Nanobody design against a GAF domain-containing protein from Actinomycetota

The starting design is a 124-residue nanobody (VHH) that sits on a short helix of a GAF domain-containing protein and on the loops and strand beside it. All structures and binding outcomes here are computed, and none has been checked by experiment.

Target sequence: MGSMSTESQPLTAALRDAALDALVGALREALDVGRCTLRLDRPGETFPVVHESRAPGVGTLIGETTVVLTGQPVVEAMLAGVPQVVQDDCATASDDPAFQRMLGVYGGMASQIVTAVRVDGELRGIVSLHQLGTARRWTAAETEAAARGAGLIGAVLAEAAR

Starting binder: QVQLVESGGGLVQTGDSLRLSCAASGRTDDIFTSGWFRQAPGKERELVAAITRSGSLIYYADFAKGRFTISRDNAKNMLYLRMSSLKPEDTAVYYCAAHTRERRGGVVVYKRYWGQGTQVTVSS

Here is the predicted structure of the unmutated complex.
Amino acid sequence: MGSMSTESQPLTAALRDAALDALVGALREALDVGRCTLRLDRPGETFPVVHESRAPGVGTLIGETTVVLTGQPVVEAMLAGVPQVVQDDCATASDDPAFQRMLGVYGGMASQIVTAVRVDGELRGIVSLHQLGTARRWTAAETEAAARGAGLIGAVLAEAAR
Amino acid sequence: QVQLVESGGGLVQTGDSLRLSCAASGRTDDIFTSGWFRQAPGKERELVAAITRSGSLIYYADFAKGRFTISRDNAKNMLYLRMSSLKPEDTAVYYCAAHTRERRGGVVVYKRYWGQGTQVTVSS
Repeated sequence: MGSMSTESQPLTAALRDAALDALVGALREALDVGRCTLRLDRPGETFPVVHESRAPGVGTLIGETTVVLTGQPVVEAMLAGVPQVVQDDCATASDDPAFQRMLGVYGGMASQIVTAVRVDGELRGIVSLHQLGTARRWTAAETEAAARGAGLIGAVLAEAAR
Repeated sequence: QVQLVESGGGLVQTGDSLRLSCAASGRTDDIFTSGWFRQAPGKERELVAAITRSGSLIYYADFAKGRFTISRDNAKNMLYLRMSSLKPEDTAVYYCAAHTRERRGGVVVYKRYWGQGTQVTVSS
């Protein structure tokens, strides 16, 4: 018992990252979408994509730098306390030019669910489910599943901060 | 750097309508999103509605959908909440909120400002 420790800082971070990867992957599979991203609050950056799950052939958003998140309507809504944004048809969801440009950069994103990850009321991350190609109508069960997934991610983040 | 003053609260009957107003002053150009929150006795403050500066995104909590309308008048620096079909469970203190993106020595700082609140009481 005392000789087996998982409490070293590098190992604890590895377990947290594996848990976040697994949750992001589980959300993508459960919602049957082409991409699921988790953006995390990091010093000196504006919510970079840190964890991502994608179907074969889907482009990555890790390291994408041409979409400026400051000024994106969905991100600003999350910063203002909005818990979830559900867009059945992204093409008509906003006429904001930055948003419209983002849809192209994101590989033809047609529908999305974006859910805030909050710990103690503070925005710590943003989890996004991307339906690519053809728009779809999200069900209440799907938006609830996304919200529960965000809650589990928040629990992992809260535990890691201990 | 932003001051918010709510008005328009009061005592009304179930089924009535009421319009809340919020006047913003100071560095209002820094505001990127405005919203209304409410807090009932013994409960946490909860988001009612939010609107981005451009109006490109509007959010309503489930209890507000179909009954409440958020709007803004940029020329007057006013934010509004029109509430219709009011119910006793809508009884709360309503707060105006403004969220700013501010530059301080080359660093962007996000802040939230609150008004003092206005009481809405809906009697049965």

Residues are numbered sequentially along each chain, not by an antibody scheme. In CDR1, the binder's Phe32 lies against target Glu76 and Leu79, and Thr33 against Ala80. In CDR2, Leu57 covers target Val74, Ala77 and Val85, while Tyr59 rests on Val82 and Pro83. Framework Leu47 also meets Val82. In CDR3, His99 contacts target Ala80, Tyr110 contacts Leu79, and Arg101 touches Thr70 and forms a salt bridge with Glu76.

Each round makes substitutions in the binder and is compared with the baseline, the best design up to that point.

Round 1. His99Leu replaces a CDR3 histidine that packs on target Ala80 and hydrogen-bonds to its backbone. Introducing it is predicted to lower binding, so the baseline stays. Leu99 touches target Leu79 and Ala80, and binder Arg112 gains a hydrogen bond to the Leu79 backbone. However, the histidine's bond is gone and binder Phe32 loses Leu79, which may outweigh the gains in this setting.

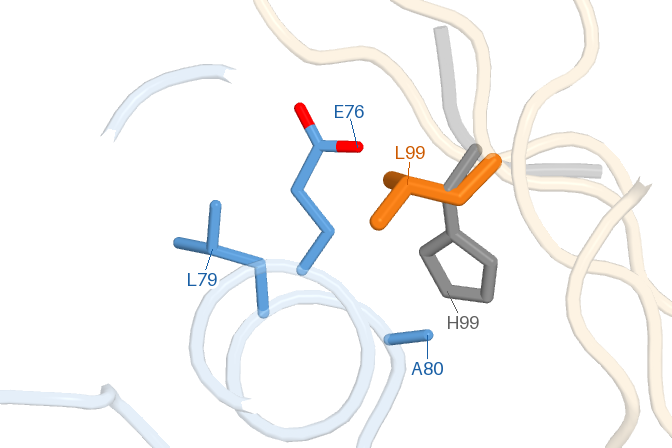
His99Leu beside target Glu76, Leu79 and Ala80, with the old side chain in gray, the new one in orange and target residues in blue. Only one of the repeated predictions is pictured each time, with dashes for its possible hydrogen bonds; the text counts only contacts that most of the models share.

Round 2. Thr52Ser changes a CDR2 residue that grazes target Pro73, and Tyr110Leu a CDR3 residue lying on Leu79. The model indicates impaired binding, and the pair is dropped. Ser52 makes no lasting contact, Leu110 still meets Leu79, and binder Arg101 adds a hydrogen bond to the target's Thr70 backbone. Both side chains shrink, so lost surface is a plausible cause, though their effects cannot be separated.

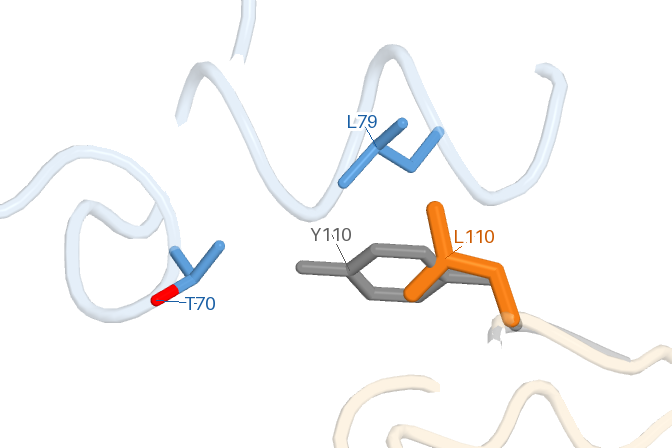
Tyr110Leu with target Thr70 and Leu79.

Round 3. Tyr59Met removes the CDR2 ring resting on target Val82 and Pro83. If tested, it is expected to come out far behind the baseline, and it is not kept. The model finds no reliable placement for the binder. Aromatic rings stack well against proline, and a flexible methionine may be a poor stand-in for that flat face.

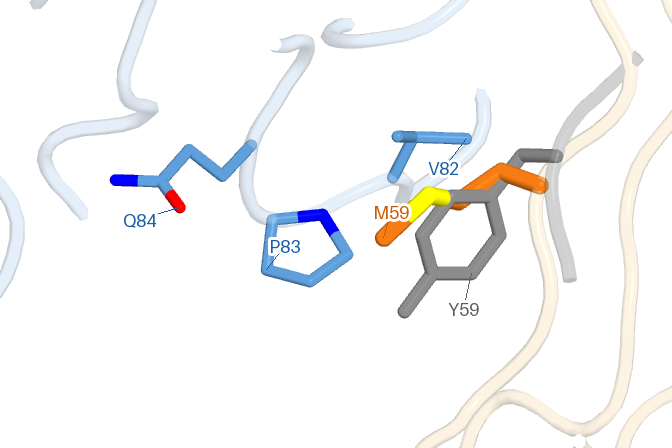
Tyr59Met with target Val82, Pro83 and Gln84.

Round 4. Tyr59Val puts a short, branched side chain at the same position over target Val82 and Pro83. Carrying it, the binder is predicted to attach much less firmly, so Tyr59 stays. The docking is again uncertain. Taken with methionine, this suggests that hydrophobicity alone is insufficient and that tyrosine's size or shape matters.

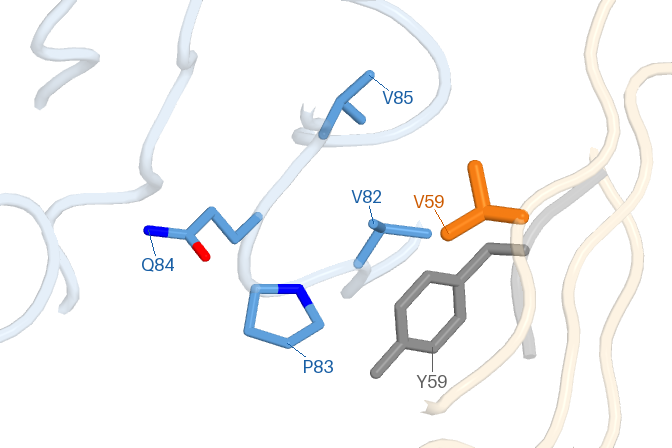
Tyr59Val with target Val82, Pro83, Gln84 and Val85.

Round 5. Ser56Arg alters a CDR2 serine that brushes target Pro73, Ala93, Ser94 and Asp96, while His99Tyr replaces the histidine on Ala80. The variant is predicted to bind far less strongly and is discarded. No dependable complex emerges, so there are no new contacts to read. Both residues are larger than before, and crowding at either site is possible.

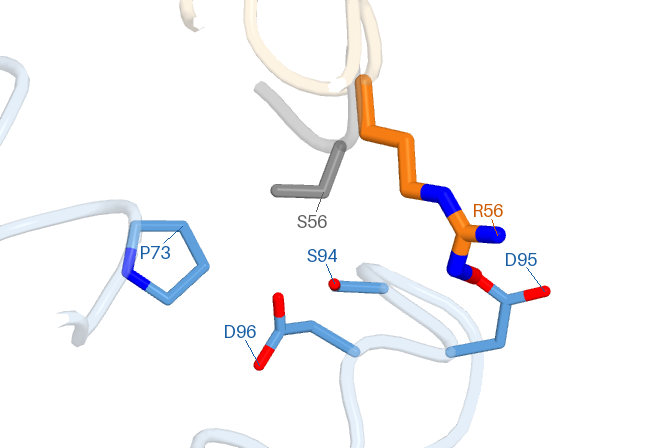
Ser56Arg with target Pro73, Ser94, Asp95 and Asp96.

Round 6. Phe32Val shrinks the CDR1 residue on target Glu76 and Leu79, and Leu57Ile reshapes the CDR2 residue on Val74, Ala77 and Val85. Once both are introduced, the design becomes a tighter binder in the model and is the new baseline. Val32 keeps only Glu76, while Ile57 adds Pro73 to the leucine's contacts. Binder Thr33 now hydrogen-bonds to the Glu76 backbone, and Tyr110 both packs on Glu76 and hydrogen-bonds to it. Removing the phenyl ring may let these neighbors settle against the helix, but the gain belongs to the pair.

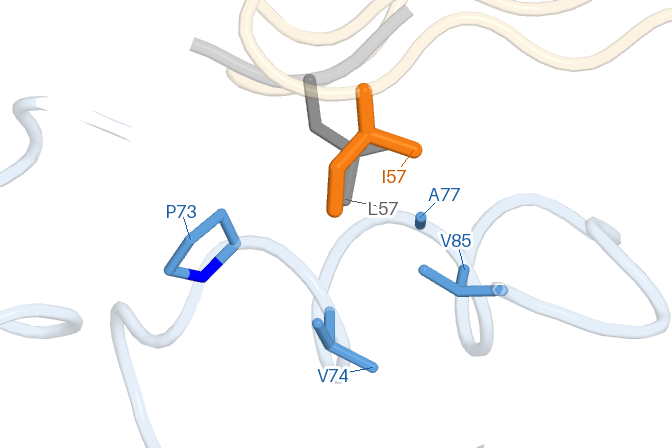
Leu57Ile with target Pro73, Val74, Ala77 and Val85.

Round 7. Ser56Leu and His99Val replace residues that, in this baseline, pack on target Ser94 and Ala80 respectively. Introducing them is expected to reduce binding, and neither is carried forward. Each new residue keeps its partner, and binder Arg112 gains a hydrogen bond to the target's Leu79 backbone. The contacts do not explain the decline.

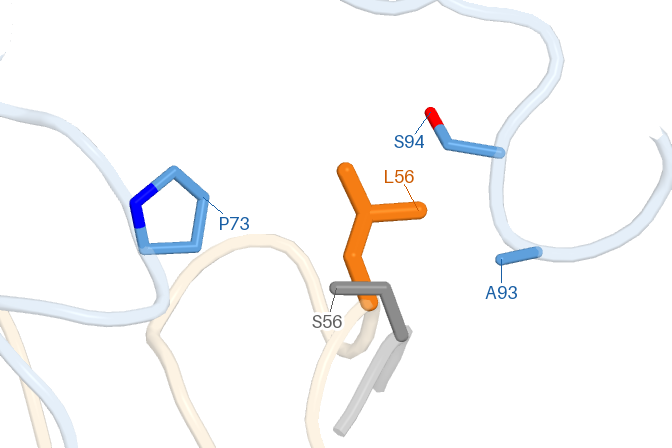
Ser56Leu with target Pro73, Ala93 and Ser94.

Round 8. Arg101Ile replaces the CDR3 arginine that forms the salt bridge with target Glu76. The model points to severely impaired binding, so Arg101 is retained. Ile101 packs on target Thr70 and Leu79, and binder Arg103 hydrogen-bonds to Thr70. But the salt bridge disappears, along with Tyr110's packing and hydrogen bond to Glu76. The added hydrophobic contact apparently cannot make up for stripping this acid of its polar partners.

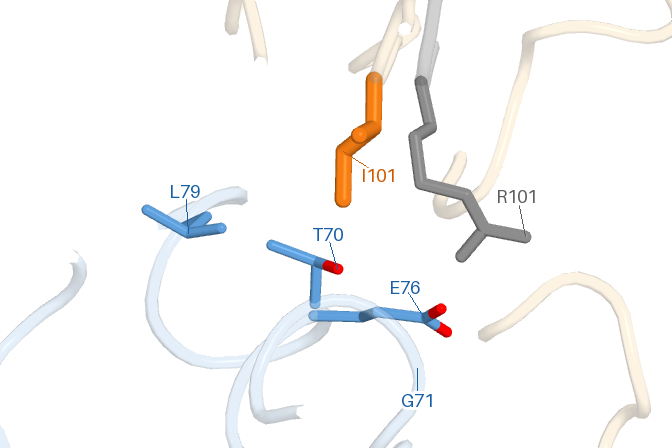
Arg101Ile with target Thr70, Gly71, Glu76 and Leu79.

Round 9. Ile57Met changes the residue covering target Pro73, Val74, Ala77 and Val85, and His99Tyr the one on Ala80. In a test, this design would be predicted to fall well behind the baseline, which stands. Its position on the target is unresolved. His99Tyr is shared with round 5, which casts suspicion on a large ring there, although it is never tried alone.

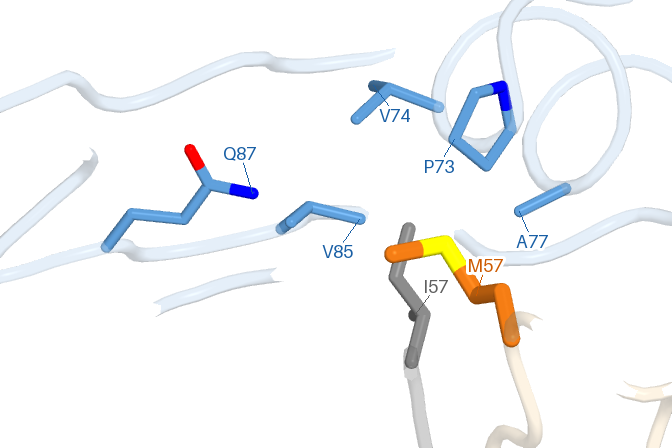
Ile57Met with target Pro73, Val74, Ala77, Val85 and Gln87.

Round 10. Ser56Ala removes the hydroxyl beside target Ser94, and Ile57Leu restores the original residue over Pro73, Val74, Ala77 and Val85. With these, the binder is expected to attach far less firmly, and both are set aside. Ala56 touches Pro73 instead of Ser94, while Leu57 keeps the isoleucine's partners. Farther off, binder Val108 loses target Thr70 and Tyr110 loses its hold on Glu76. Small changes in CDR2 may shift the whole binder enough to disturb CDR3.

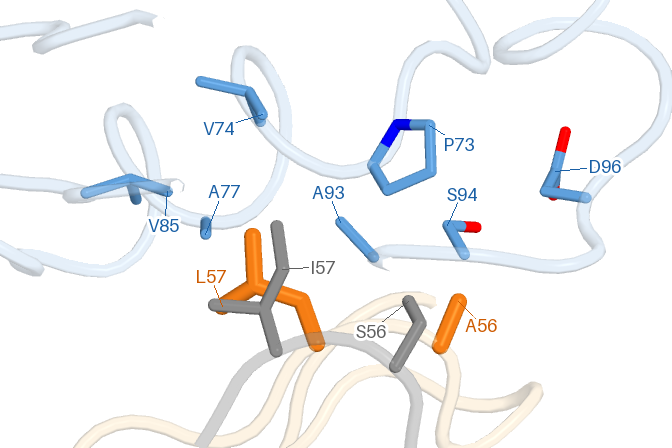
Ser56Ala and Ile57Leu with target Pro73, Val74, Ala77, Val85, Ala93, Ser94 and Asp96.

Round 11. His99Leu is made again, now alongside Val32 and Ile57, where the histidine simply packs on target Ala80. According to the model, this variant probably binds more strongly, and it becomes the baseline. Leu99 spans target Glu76, Leu79 and Ala80, while binder Arg112 packs on Ala80 and hydrogen-bonds to the Leu79 backbone. The reversal from round 1 shows that context matters. Leucine may fit better with Phe32 gone, and the histidine it replaces here has no steady hydrogen bond to give up.

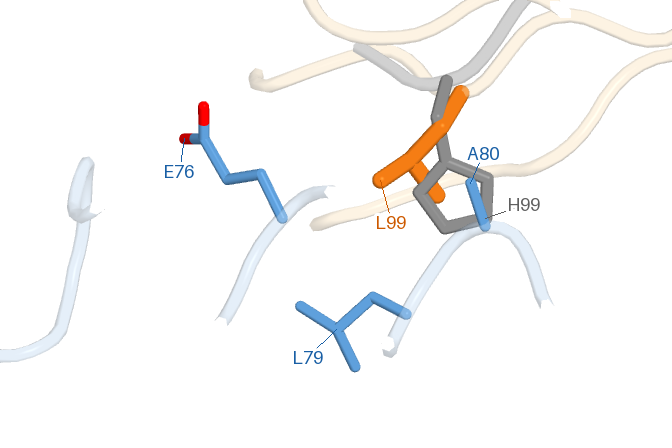
His99Leu with target Glu76, Leu79 and Ala80.

Round 12. Thr33Val replaces a CDR1 residue that packs on target Ala80 and hydrogen-bonds to the Glu76 backbone, and Ser56Asp replaces the serine against Ser94. With both in place, the computed binding is tighter, and the pair joins the baseline. Val33 gives up the hydrogen bond but packs on both Glu76 and Ala80. Asp56 stays against Ser94 and hydrogen-bonds to it and to the Asp95 backbone. Binder Arg101 gains target Gly71, while Ile57 loses Ala77. A carboxylate can accept bonds from hydroxyls and backbone amides, which may explain its fit beside an acidic loop, though Val33 could contribute as well.

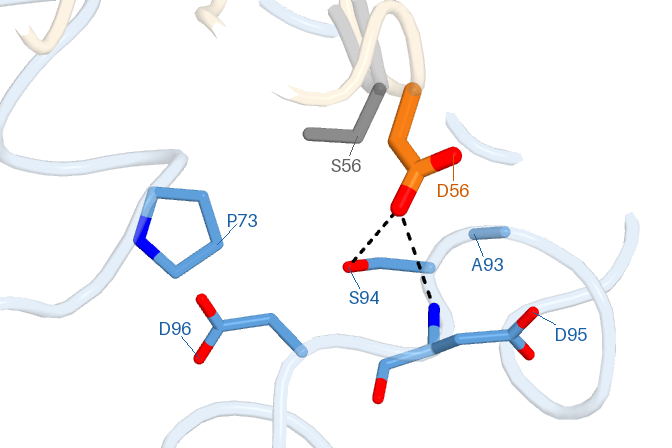
Ser56Asp with target Pro73, Ala93, Ser94, Asp95 and Asp96.

Round 13. Val33Asn makes the residue on target Glu76 and Ala80 polar, and Ile57Val shortens the one on Pro73, Val74 and Val85. Introducing these is predicted to weaken binding, leaving the baseline unchanged. Asn33 keeps only Ala80, and Val57 has no stable contact, although binder Ile58 picks up target Ala77. Binder Asp56 loses its packing on Ser94 and its bond to Asp95. Thinner hydrophobic coverage at either substituted site could be responsible.

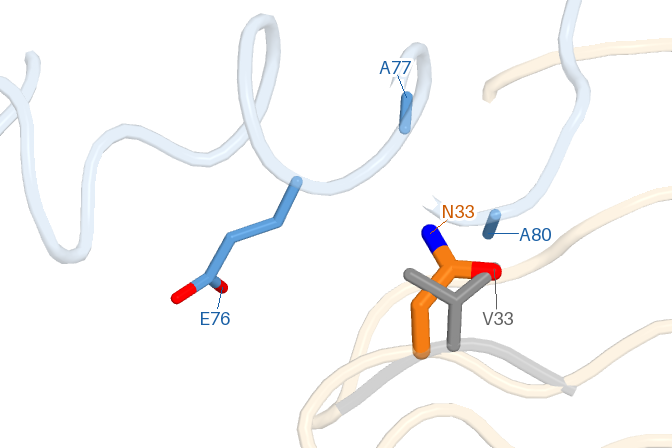
Val33Asn with target Glu76, Ala77 and Ala80.

Round 14. Ile57Leu alters the residue on target Pro73, Val74 and Val85, and Tyr59Arg the ring on Val82 and Pro83. The model reports poorer binding, and the pair is dropped. Leu57 no longer holds a contact, and Arg59 trades the ring's packing for a hydrogen bond to the target's Gln84 backbone. Binder Phe37, Leu47 and Ile58 gain target Gly81, Pro83 and Ala77 respectively, but Asp56 lets go of Ser94 and Asp95. CDR2 seems to slip, and the new contacts apparently do not compensate.

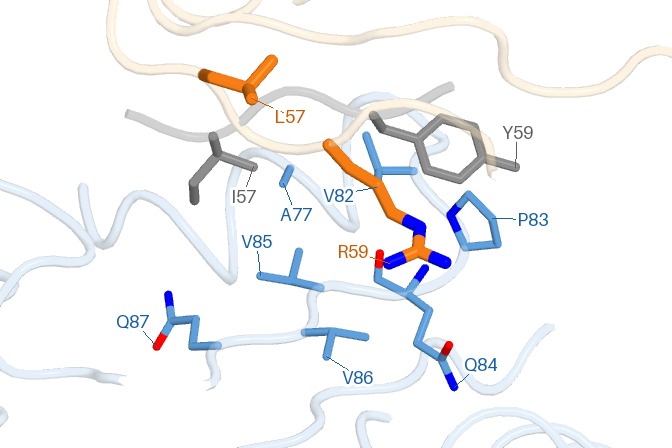
Ile57Leu and Tyr59Arg with target Ala77, Val82, Pro83, Gln84 and Val85.

Round 15. Leu99Trp enlarges the residue on target Glu76, Leu79 and Ala80, while Arg101Tyr replaces the arginine that touches Gly71 and pairs with Glu76. If tested, the design should, by the prediction, trail the baseline by a wide margin, so it is not adopted. Trp99 contacts only Ala80 and Tyr101 only Thr70, while binder Thr52 gains Pro73. The salt bridge is lost, as are hydrogen bonds from binder Tyr110 to target Gly71 and Glu76 and from Arg112 to Leu79. Losing the charge echoes round 8, and tryptophan's bulk may add to the disruption.

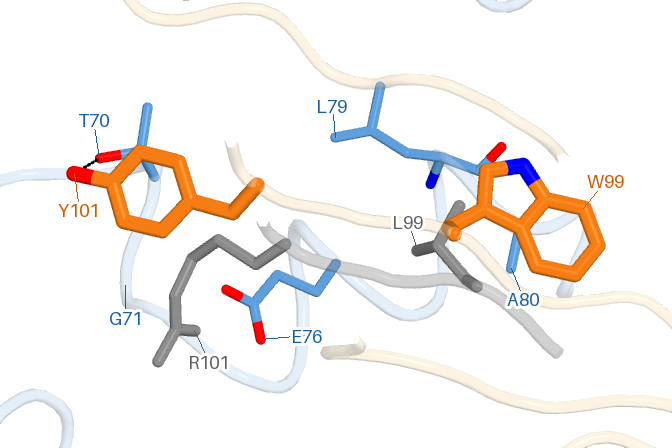
Leu99Trp and Arg101Tyr with target Thr70, Gly71, Glu76, Leu79 and Ala80.

The best design overall is the one from round 12, carrying Phe32Val, Thr33Val, Ser56Asp, Leu57Ile and His99Leu. It is predicted to bind far better than the start, and its interface is modelled with confidence.

Final binder: QVQLVESGGGLVQTGDSLRLSCAASGRTDDIVVSGWFRQAPGKERELVAAITRSGDIIYYADFAKGRFTISRDNAKNMLYLRMSSLKPEDTAVYYCAALTRERRGGVVVYKRYWGQGTQVTVSS

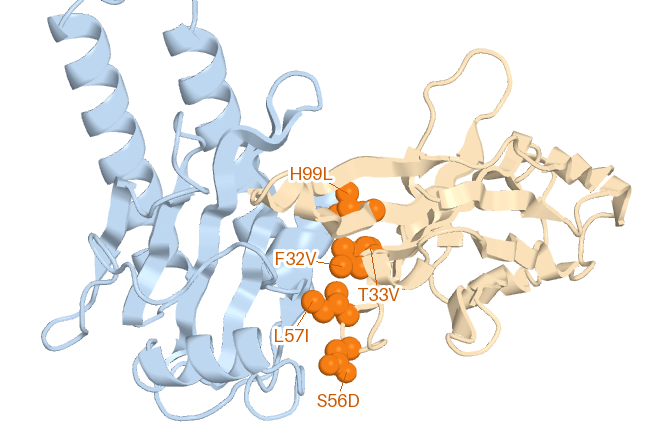
The whole final complex, with the target in pale blue, the binder in pale orange and side chains that differ from the start as orange spheres.

The predictions favor compact aliphatic side chains against the target helix at Glu76, Leu79 and Ala80: valine at binder positions 32 and 33, and leucine at 99, which helps only after the changes at 32 and 57. They also favor polar partners around that patch. Binder Arg101 and Tyr110 engage the target's Glu76, and Arg112 hydrogen-bonds to the backbone of Leu79 and Ala80, while Val108 covers Thr70 at the edge.

On the CDR2 side, the favored residues are Tyr59 over target Val82 and Pro83, supported by framework Leu47, Ile57 over Pro73, Val74 and Val85, and Asp56 bonding to Ser94 and Asp95. The clearest changes to avoid are replacing Tyr59 with methionine or valine and giving up the Arg101 salt bridge. Large aromatic residues at 99 and departures from isoleucine at 57 are also disfavored, though that evidence, like the support for Val32, Val33 and Asp56, comes only from paired substitutions.